Q: The target is sialic acid synthase, with this sequence: MTEFTAEFTTNHMGNFNVLMRMVEQAVDAGADYIKMQKKDVENFYTEEKLNSNYKSPYGHTYREYRKIFEFDRTDFDRFDEKCEDLDIEWFATPQDIKSLHFVLEYNMPYVKVASTNSRNDEMLTELRDKVPKNTGLVISIGGSTMNEVKDTLSHFPDHNIILQHCVSEYPVPPENLGLGNIPVLEEKFGSDRVSIGYSGHETGIGASLAAIDMGAELVERHFCLSRRSFVHHIEPSLEPDEFDELTTIVEEKDDYESYYEDLPDEAFETNFGMTELEKKFLEENTYSNEFLGEKSDYN
The starting minibinder is: MYFSSKEEIKMLFLALLEELEGIDDPEEMKRTFLEFVEGFQEDHPYFTLDDNDKLLLYASVRFFLGQDDDDDF

A model of the two together, with the target as the first chain:
Amino acid sequence: MTEFTAEFTTNHMGNFNVLMRMVEQAVDAGADYIKMQKKDVENFYTEEKLNSNYKSPYGHTYREYRKIFEFDRTDFDRFDEKCEDLDIEWFATPQDIKSLHFVLEYNMPYVKVASTNSRNDEMLTELRDKVPKNTGLVISIGGSTMNEVKDTLSHFPDHNIILQHCVSEYPVPPENLGLGNIPVLEEKFGSDRVSIGYSGHETGIGASLAAIDMGAELVERHFCLSRRSFVHHIEPSLEPDEFDELTTIVEEKDDYESYYEDLPDEAFETNFGMTELEKKFLEENTYSNEFLGEKSDYN
Amino acid sequence: MYFSSKEEIKMLFLALLEELEGIDDPEEMKRTFLEFVEGFQEDHPYFTLDDNDKLLLYASVRFFLGQDDDDDF
Repeated sequence: MTEFTAEFTTNHMGNFNVLMRMVEQAVDAGADYIKMQKKDVENFYTEEKLNSNYKSPYGHTYREYRKIFEFDRTDFDRFDEKCEDLDIEWFATPQDIKSLHFVLEYNMPYVKVASTNSRNDEMLTELRDKVPKNTGLVISIGGSTMNEVKDTLSHFPDHNIILQHCVSEYPVPPENLGLGNIPVLEEKFGSDRVSIGYSGHETGIGASLAAIDMGAELVERHFCLSRRSFVHHIEPSLEPDEFDELTTIVEEKDDYESYYEDLPDEAFETNFGMTELEKKFLEENTYSNEFLGEKSDYN
Repeated sequence: MYFSSKEEIKMLFLALLEELEGIDDPEEMKRTFLEFVEGFQEDHPYFTLDDNDKLLLYASVRFFLGQDDDDDF
């Protein structure tokens, strides 16, 4: 049975009351997991980026904007308690090593590795050494070539792995979905400890249903209370009724091909490697451009 | 079903900043917020906010005004 992750990303706006309602509504929408993010903002971005002008309701610099989304230990403890009370599991995407150590204080079923870190040897080594062997790794491989995926996997001989196909465009146009990657990844890397998932950045639910039919065992979608929000990249987020529709279709229907029949043939092609927009996203969202598949030191 | 553009939300947000500036009492702020949103909706056909929209908008206004986000909404 396919499982569903409600990825909260920055859609809580760093507001604890918003976060609590998101937890409640993700549970009601049929999520199997909630996913949080953790980032050491001061060390993740260059000083130039942090000082750049970025006007928003939350401040005048990129530093100010990104810091509002980060919850502290007290908040995470309360979030963890809420999830326990509602019988929902959660896990996190630590964007850097300090954040990894932060989230490992919690008993999570998985640790998520973002595409920005899937080729980062320092991060992968720390994950291998510090993530308990009975904790799974969900690894998004957006932008990776097949050789890079093989190299990423070589870091984790003893962990259960979910390789997530994704495209780092927000939103992903249908012709760039690359859903053909899913069966290729299954054929090349699938095993008793490696399965294939999908992290969808498209609009609507159809492509996610297609990904399931292509073999995805875990589907991650961005979740929001409403797309009428000031946060960046809100467009691919599902509102609660849309997430509920997605999970309900999979639970209740034997056949849902009608929900994706309008996808172009190009959606089902393979697309290993980076698109131009994906390259731009990765350059802006690593703690240095050196993690975008170029050899370099970290920082 | 009616949807507003992000530009209508931005207009409402900026107007709320002016309307709510200087209110220190959380209960007065919440009441004034809800009344102002209702009035704005009356003046803008096809513009409707549900409870989730209101929560997100209120959270944004309180943050911008530098207020504690512990309030029950």

A: All structures and effects on binding here are model predictions, with no assay behind them.

Q: In round 1, does the binder mutation S60Q tighten or loosen the modelled complex?

A: It loosens it, so the starting design stays as the baseline. S60, in the binder's third helix, hydrogen-bonds to target Y58 and rests against target F230. Glutamine trades both for contact with target M13, and binder D51 loses its backbone hydrogen bond to target R21. The longer side chain probably overshoots a partner that serine reaches comfortably.

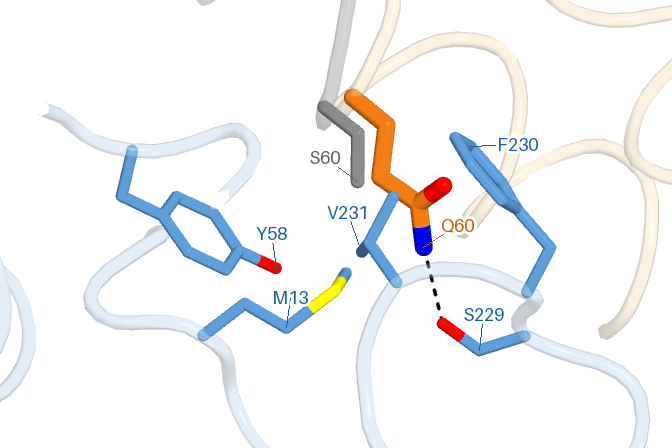
S60Q near target M13, Y58 and F230, with the old side chain gray, the new one orange and target residues blue. The close-ups each come from a single predicted structure, whose polar contacts are dashed; the text counts only contacts that most of the models share.

Q: In round 2, does E7Q/F64R weaken predicted binding?

A: No, it strengthens it, and both mutations enter the baseline. Position 7, in the first helix, makes no lasting target contact either way. In the third helix, F64 lies against target P57; arginine keeps that contact and adds a hydrogen bond to the proline's backbone. That bond is a plausible cause, though the mutations are not tested separately.

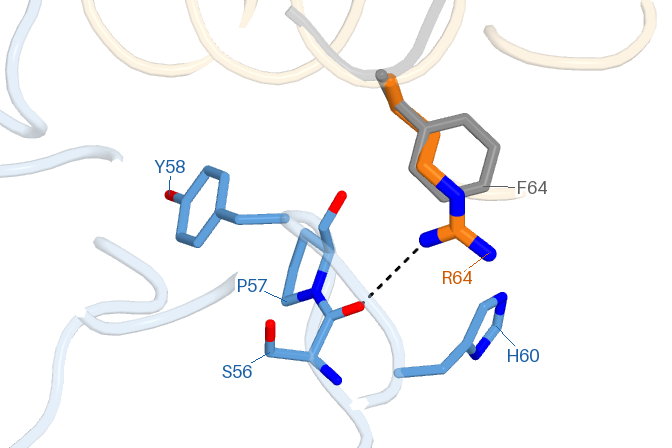
F64R beside target S56, P57, Y58 and H60.

Q: For round 3, tell me whether F13I/L55Q/R64Y/D71E leaves predicted binding better or worse than the baseline.

A: Far worse, so the set is dropped. In the baseline, binder F13 covers target P57 and F230, L55 meets target V18 and R21, R64 bonds to target P57, and D71 makes a backbone hydrogen bond to target N17. The variant cannot be placed reliably, so its contacts are unknown. Shrinking one hydrophobic side chain, making another polar and removing the arginine could each contribute.

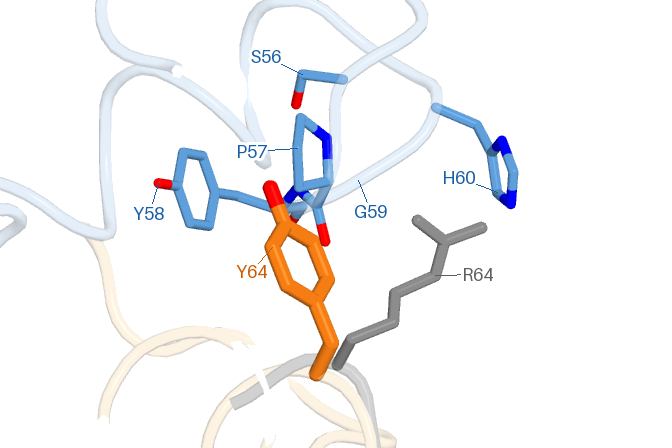
R64Y overlaid on the baseline's pose, near target P57, Y58 and H60.

Q: Would round 4's N52Y/L55A/S60H/F73L be worth keeping for binding?

A: No, predicted binding declines sharply, and the model finds no dependable binding position. Binder N52, early in the third helix, normally hydrogen-bonds to target R21, Q25 and the L225 backbone. Rings at 52 and 60 may crowd sites suited to small polar residues, while alanine at 55 offers target V18 little surface. F73, at the binder's tail, only grazes target R21 to begin with. No single mutation can be blamed.

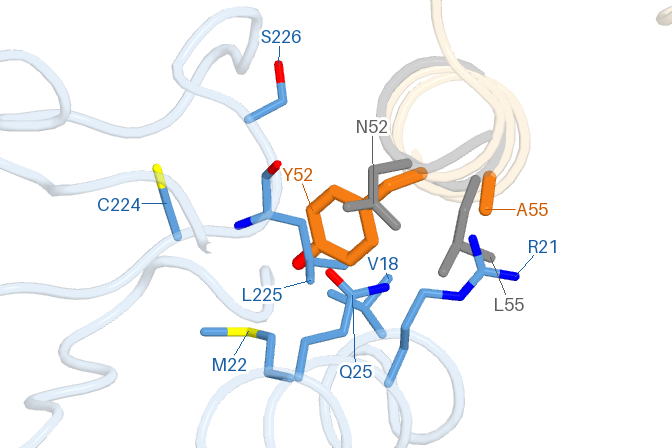
N52Y/L55A overlaid on the baseline's pose, near target V18, R21, Q25 and L225.

Q: Say whether F13W/D69E, in round 5, hurts or helps modelled binding.

A: Neither, so the baseline stands. Tryptophan in the first helix covers target P57 and F230 just as phenylalanine does, suggesting room for a larger ring but no clear reward. In the tail, E69 loses the backbone hydrogen bond D69 makes to target N17, and binder R64 stops packing against target P57. These changes may be minor or may offset one another.

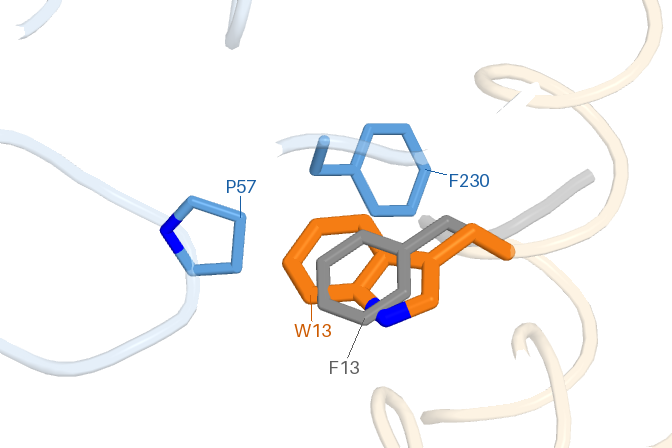
F13W beside target P57 and F230.

Q: Could I9L/N52H weaken the interaction in round 6?

A: Yes, it is predicted to weaken it greatly, and neither mutation is kept. Leucine at 9, in the first helix, retains isoleucine's contacts with target R228 and F230. Histidine at 52 still bonds to the target's L225 backbone but loses the hydrogen bonds to R21 and Q25. The binder shifts, separating its L55 from target V18 and breaking its backbone bonds from D51 to target R21 and D71 to target N17. Position 52 is the likelier culprit, since a ring cannot easily copy an amide's bonding geometry.

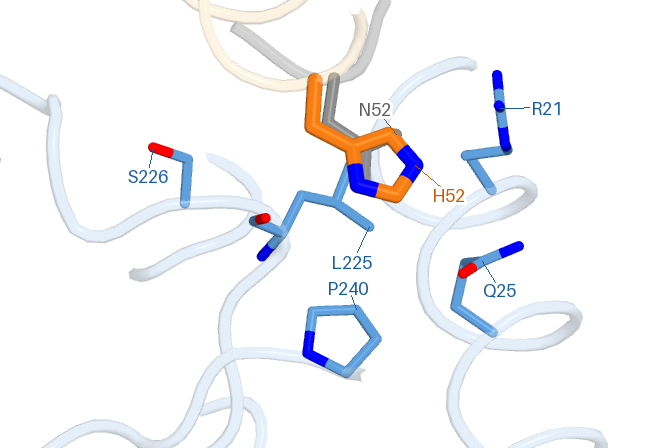
N52H among target R21, Q25, L225 and P240.

Q: In round 7, does D68H tighten or loosen the modelled complex?

A: Neither; it is about the same, and D68 stays. This tail position has no persistent target contact as aspartate or histidine. Binder R64 again stops packing against target P57, which suggests that contact is marginal.

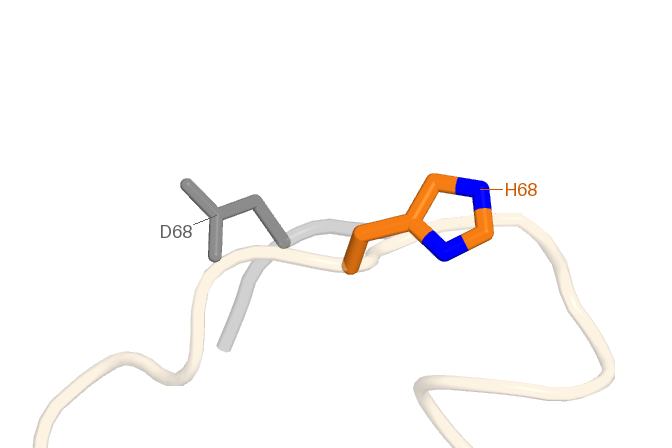
D68H, with no target residue close enough to be drawn.

Q: Does round 8's S5D weaken predicted binding?

A: No, it strengthens it, and D5 joins the baseline. Serine near the start of the first helix hydrogen-bonds to target R228, whereas aspartate forms a salt bridge with it. Binder D53, already paired with that arginine, now also packs against it, while binder I9 loses touch with it. This lone mutation suggests that R228 favors a second negative partner.

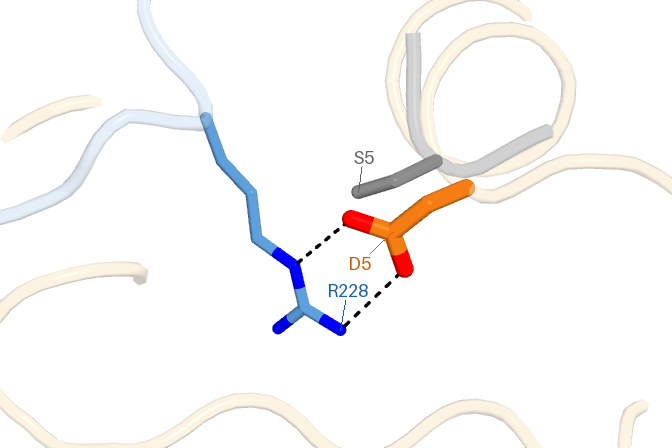
S5D beside target R228.

Q: For round 9, tell me whether I9F leaves predicted binding better or worse.

A: Far worse, so I9 stays. Isoleucine sits against target F230 in the baseline, and with phenylalanine the model cannot settle on a pose. The rigid ring may be too bulky for the space beside target R228 and F230, although no contacts are available to confirm that.

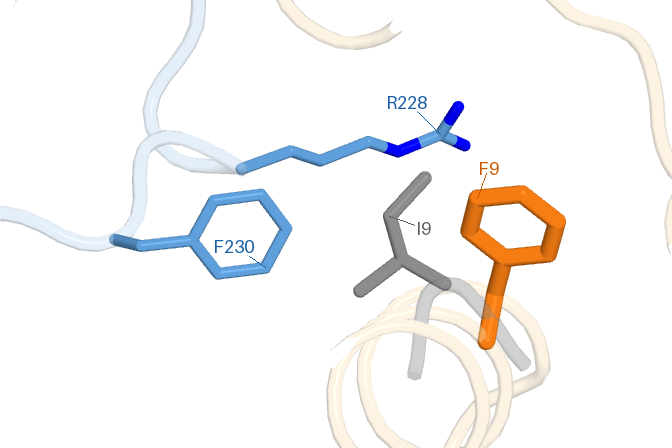
I9F near target R228 and F230.

Q: Would L49V/D53N be worth keeping in round 10?

A: No, predicted binding falls steeply. L49, in the loop before the third helix, leans on target R228, and the shorter valine does not. N53 keeps the hydrogen bond to target S226 but, being neutral, loses the salt bridge to R228. Hydrogen bonds from binder T48, D51 and S60 also disappear, and new packing around target R228 and S229 does not compensate. The missing charge is a likely cause, though L49V may share responsibility.

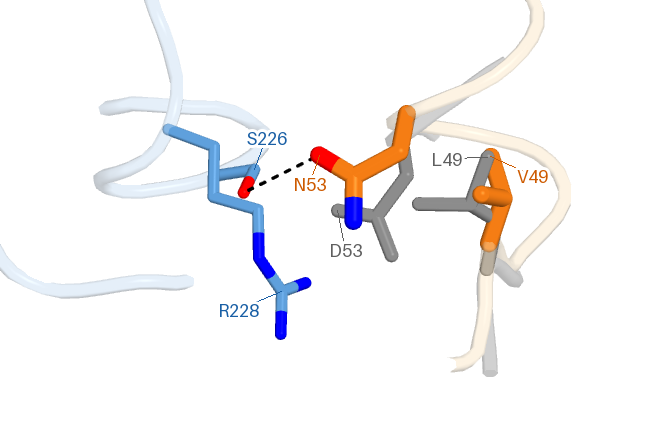
L49V/D53N near target S226 and R228.

Q: Say whether round 11's D69N hurts or helps modelled binding.

A: Neither, and it is not adopted. In the current baseline, D69 hydrogen-bonds to target N15, which asparagine only brushes. Meanwhile binder D70 gains a backbone hydrogen bond to target N17, and binder S60 packs against target Y58. The tail seems able to exchange one contact for another.

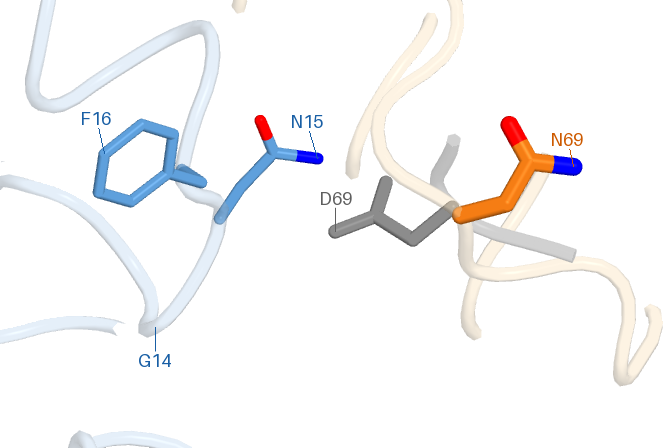
D69N near target G14, N15 and F16.

Q: Could N52K/D71A weaken the interaction in round 12?

A: Yes, a large loss is predicted, so the baseline holds. Lysine keeps none of N52's contacts with target R21, Q25 and L225, and A71 loses the backbone bond to target N17. The binder shifts, and its D51 and D69 lose their hydrogen bonds too. Lysine is long, cannot accept a hydrogen bond and may be repelled by R21. Tyrosine, histidine and lysine at 52 all accompany large losses, though always alongside other mutations.

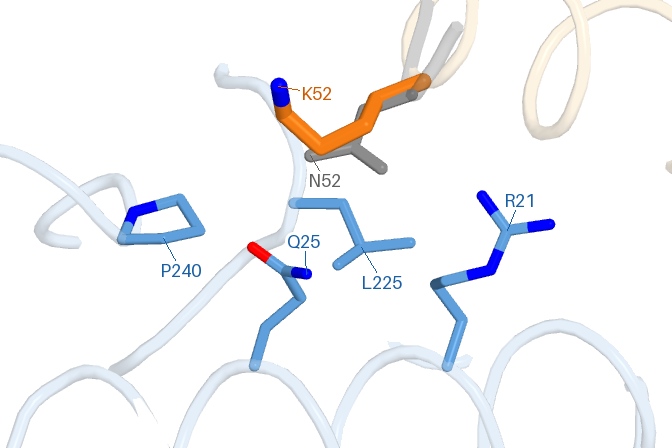
N52K near target R21, Q25, L225 and P240.

Q: In round 13, does K10F/L56V/A59V/F63I tighten or loosen the modelled complex?

A: It tightens it, and the whole set enters the baseline. K10 has no stable target contact, but phenylalanine there joins binder F13 on target P57 and F230. In the third helix, V56 keeps target M13 and S226 while exchanging V18 and L225 for S229. V59 extends alanine's contact with target N15 to M13 and V18, and I63 keeps target Y58 and I68 while adding M13.

Elsewhere, binder I9 moves from target F230 to R228, S60 packs against target Y58, and N52 loses its bond to the target's L225 backbone. Fuller hydrophobic coverage probably explains the gain, but no mutation earns the credit alone.

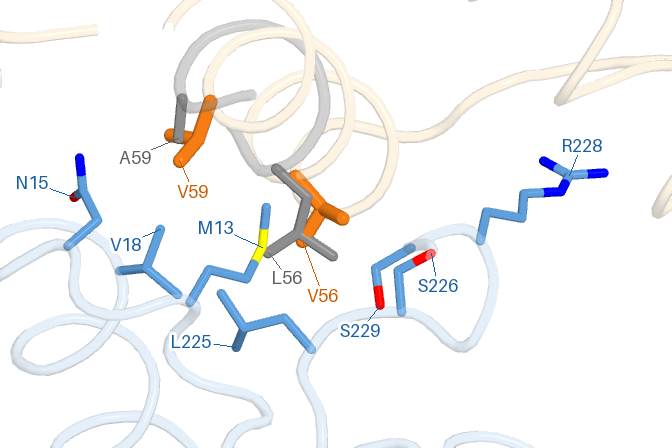
L56V/A59V among target M13, N15, V18, S226 and S229.

Q: Does round 14's F10L/F13M/L55I/I63K weaken predicted binding?

A: Yes, it does, and it is discarded. L10 loses target P57 and only skims F230, although M13 of the binder keeps both contacts and I9 regains F230. I55 loses target V18. K63 gains a hydrogen bond to the target's M13 backbone but loses target I68. Binder D51 and N52 also stop hydrogen-bonding to target R21. The new bond apparently cannot repay these combined losses.

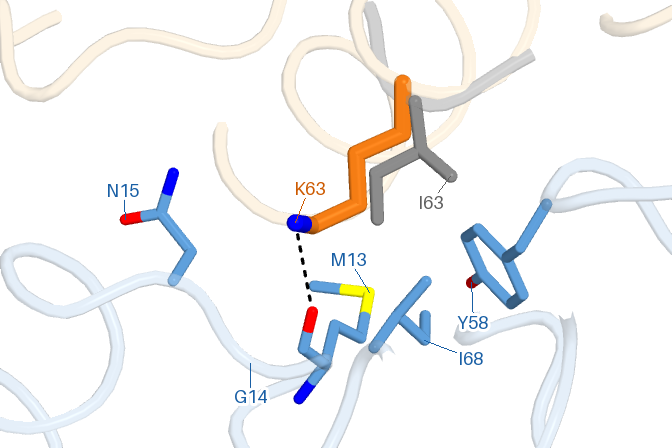
I63K near target M13, N15, Y58 and I68.

Q: Which design is best overall?

A: The round 13 design, carrying S5D/E7Q/K10F/L56V/A59V/F63I/F64R. It is predicted to bind far better than the start, with a confidently modelled interface. Its sequence is: MYFSDKQEIFMLFLALLEELEGIDDPEEMKRTFLEFVEGFQEDHPYFTLDDNDKLVLYVSVRIRLGQDDDDDF

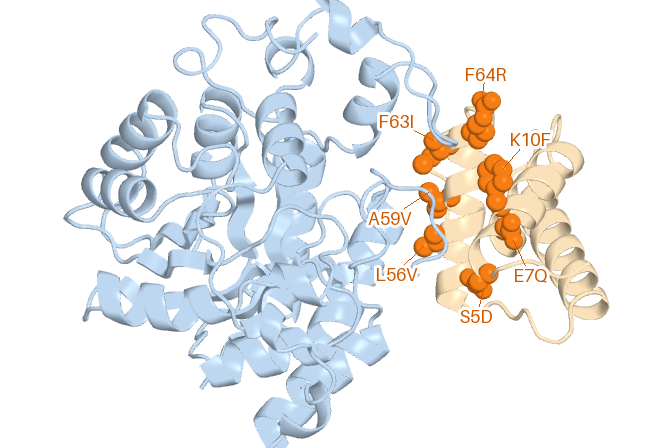
The final complex, with the target pale blue, the binder pale orange and side chains that differ from the start as orange spheres.

Q: What does this target want from a binder?

A: The predictions favor aspartates at binder positions 5 and 53 around target R228, even though D53 also lies near the like-charged target E239. They favor small polar residues at 52 and 60: asparagine for target R21 and Q25, and serine for target Y58.

The favored hydrophobic pattern is aromatic rings at 10 and 13 over target P57 and F230, leucine at 55 against target V18, and branched aliphatic residues at 56, 59 and 63 around target M13. Arginine at 64 arrives with a predicted gain, but it holds no steady contact in the final model. Tail positions 68 and 69 appear tolerant.

The predictions argue against phenylalanine at 9 and glutamine at 60. Less certainly, because these changes come in combinations, they also disfavor larger residues at 52, removing the charge at 53 and giving up hydrophobic contact at 10, 55 or 63.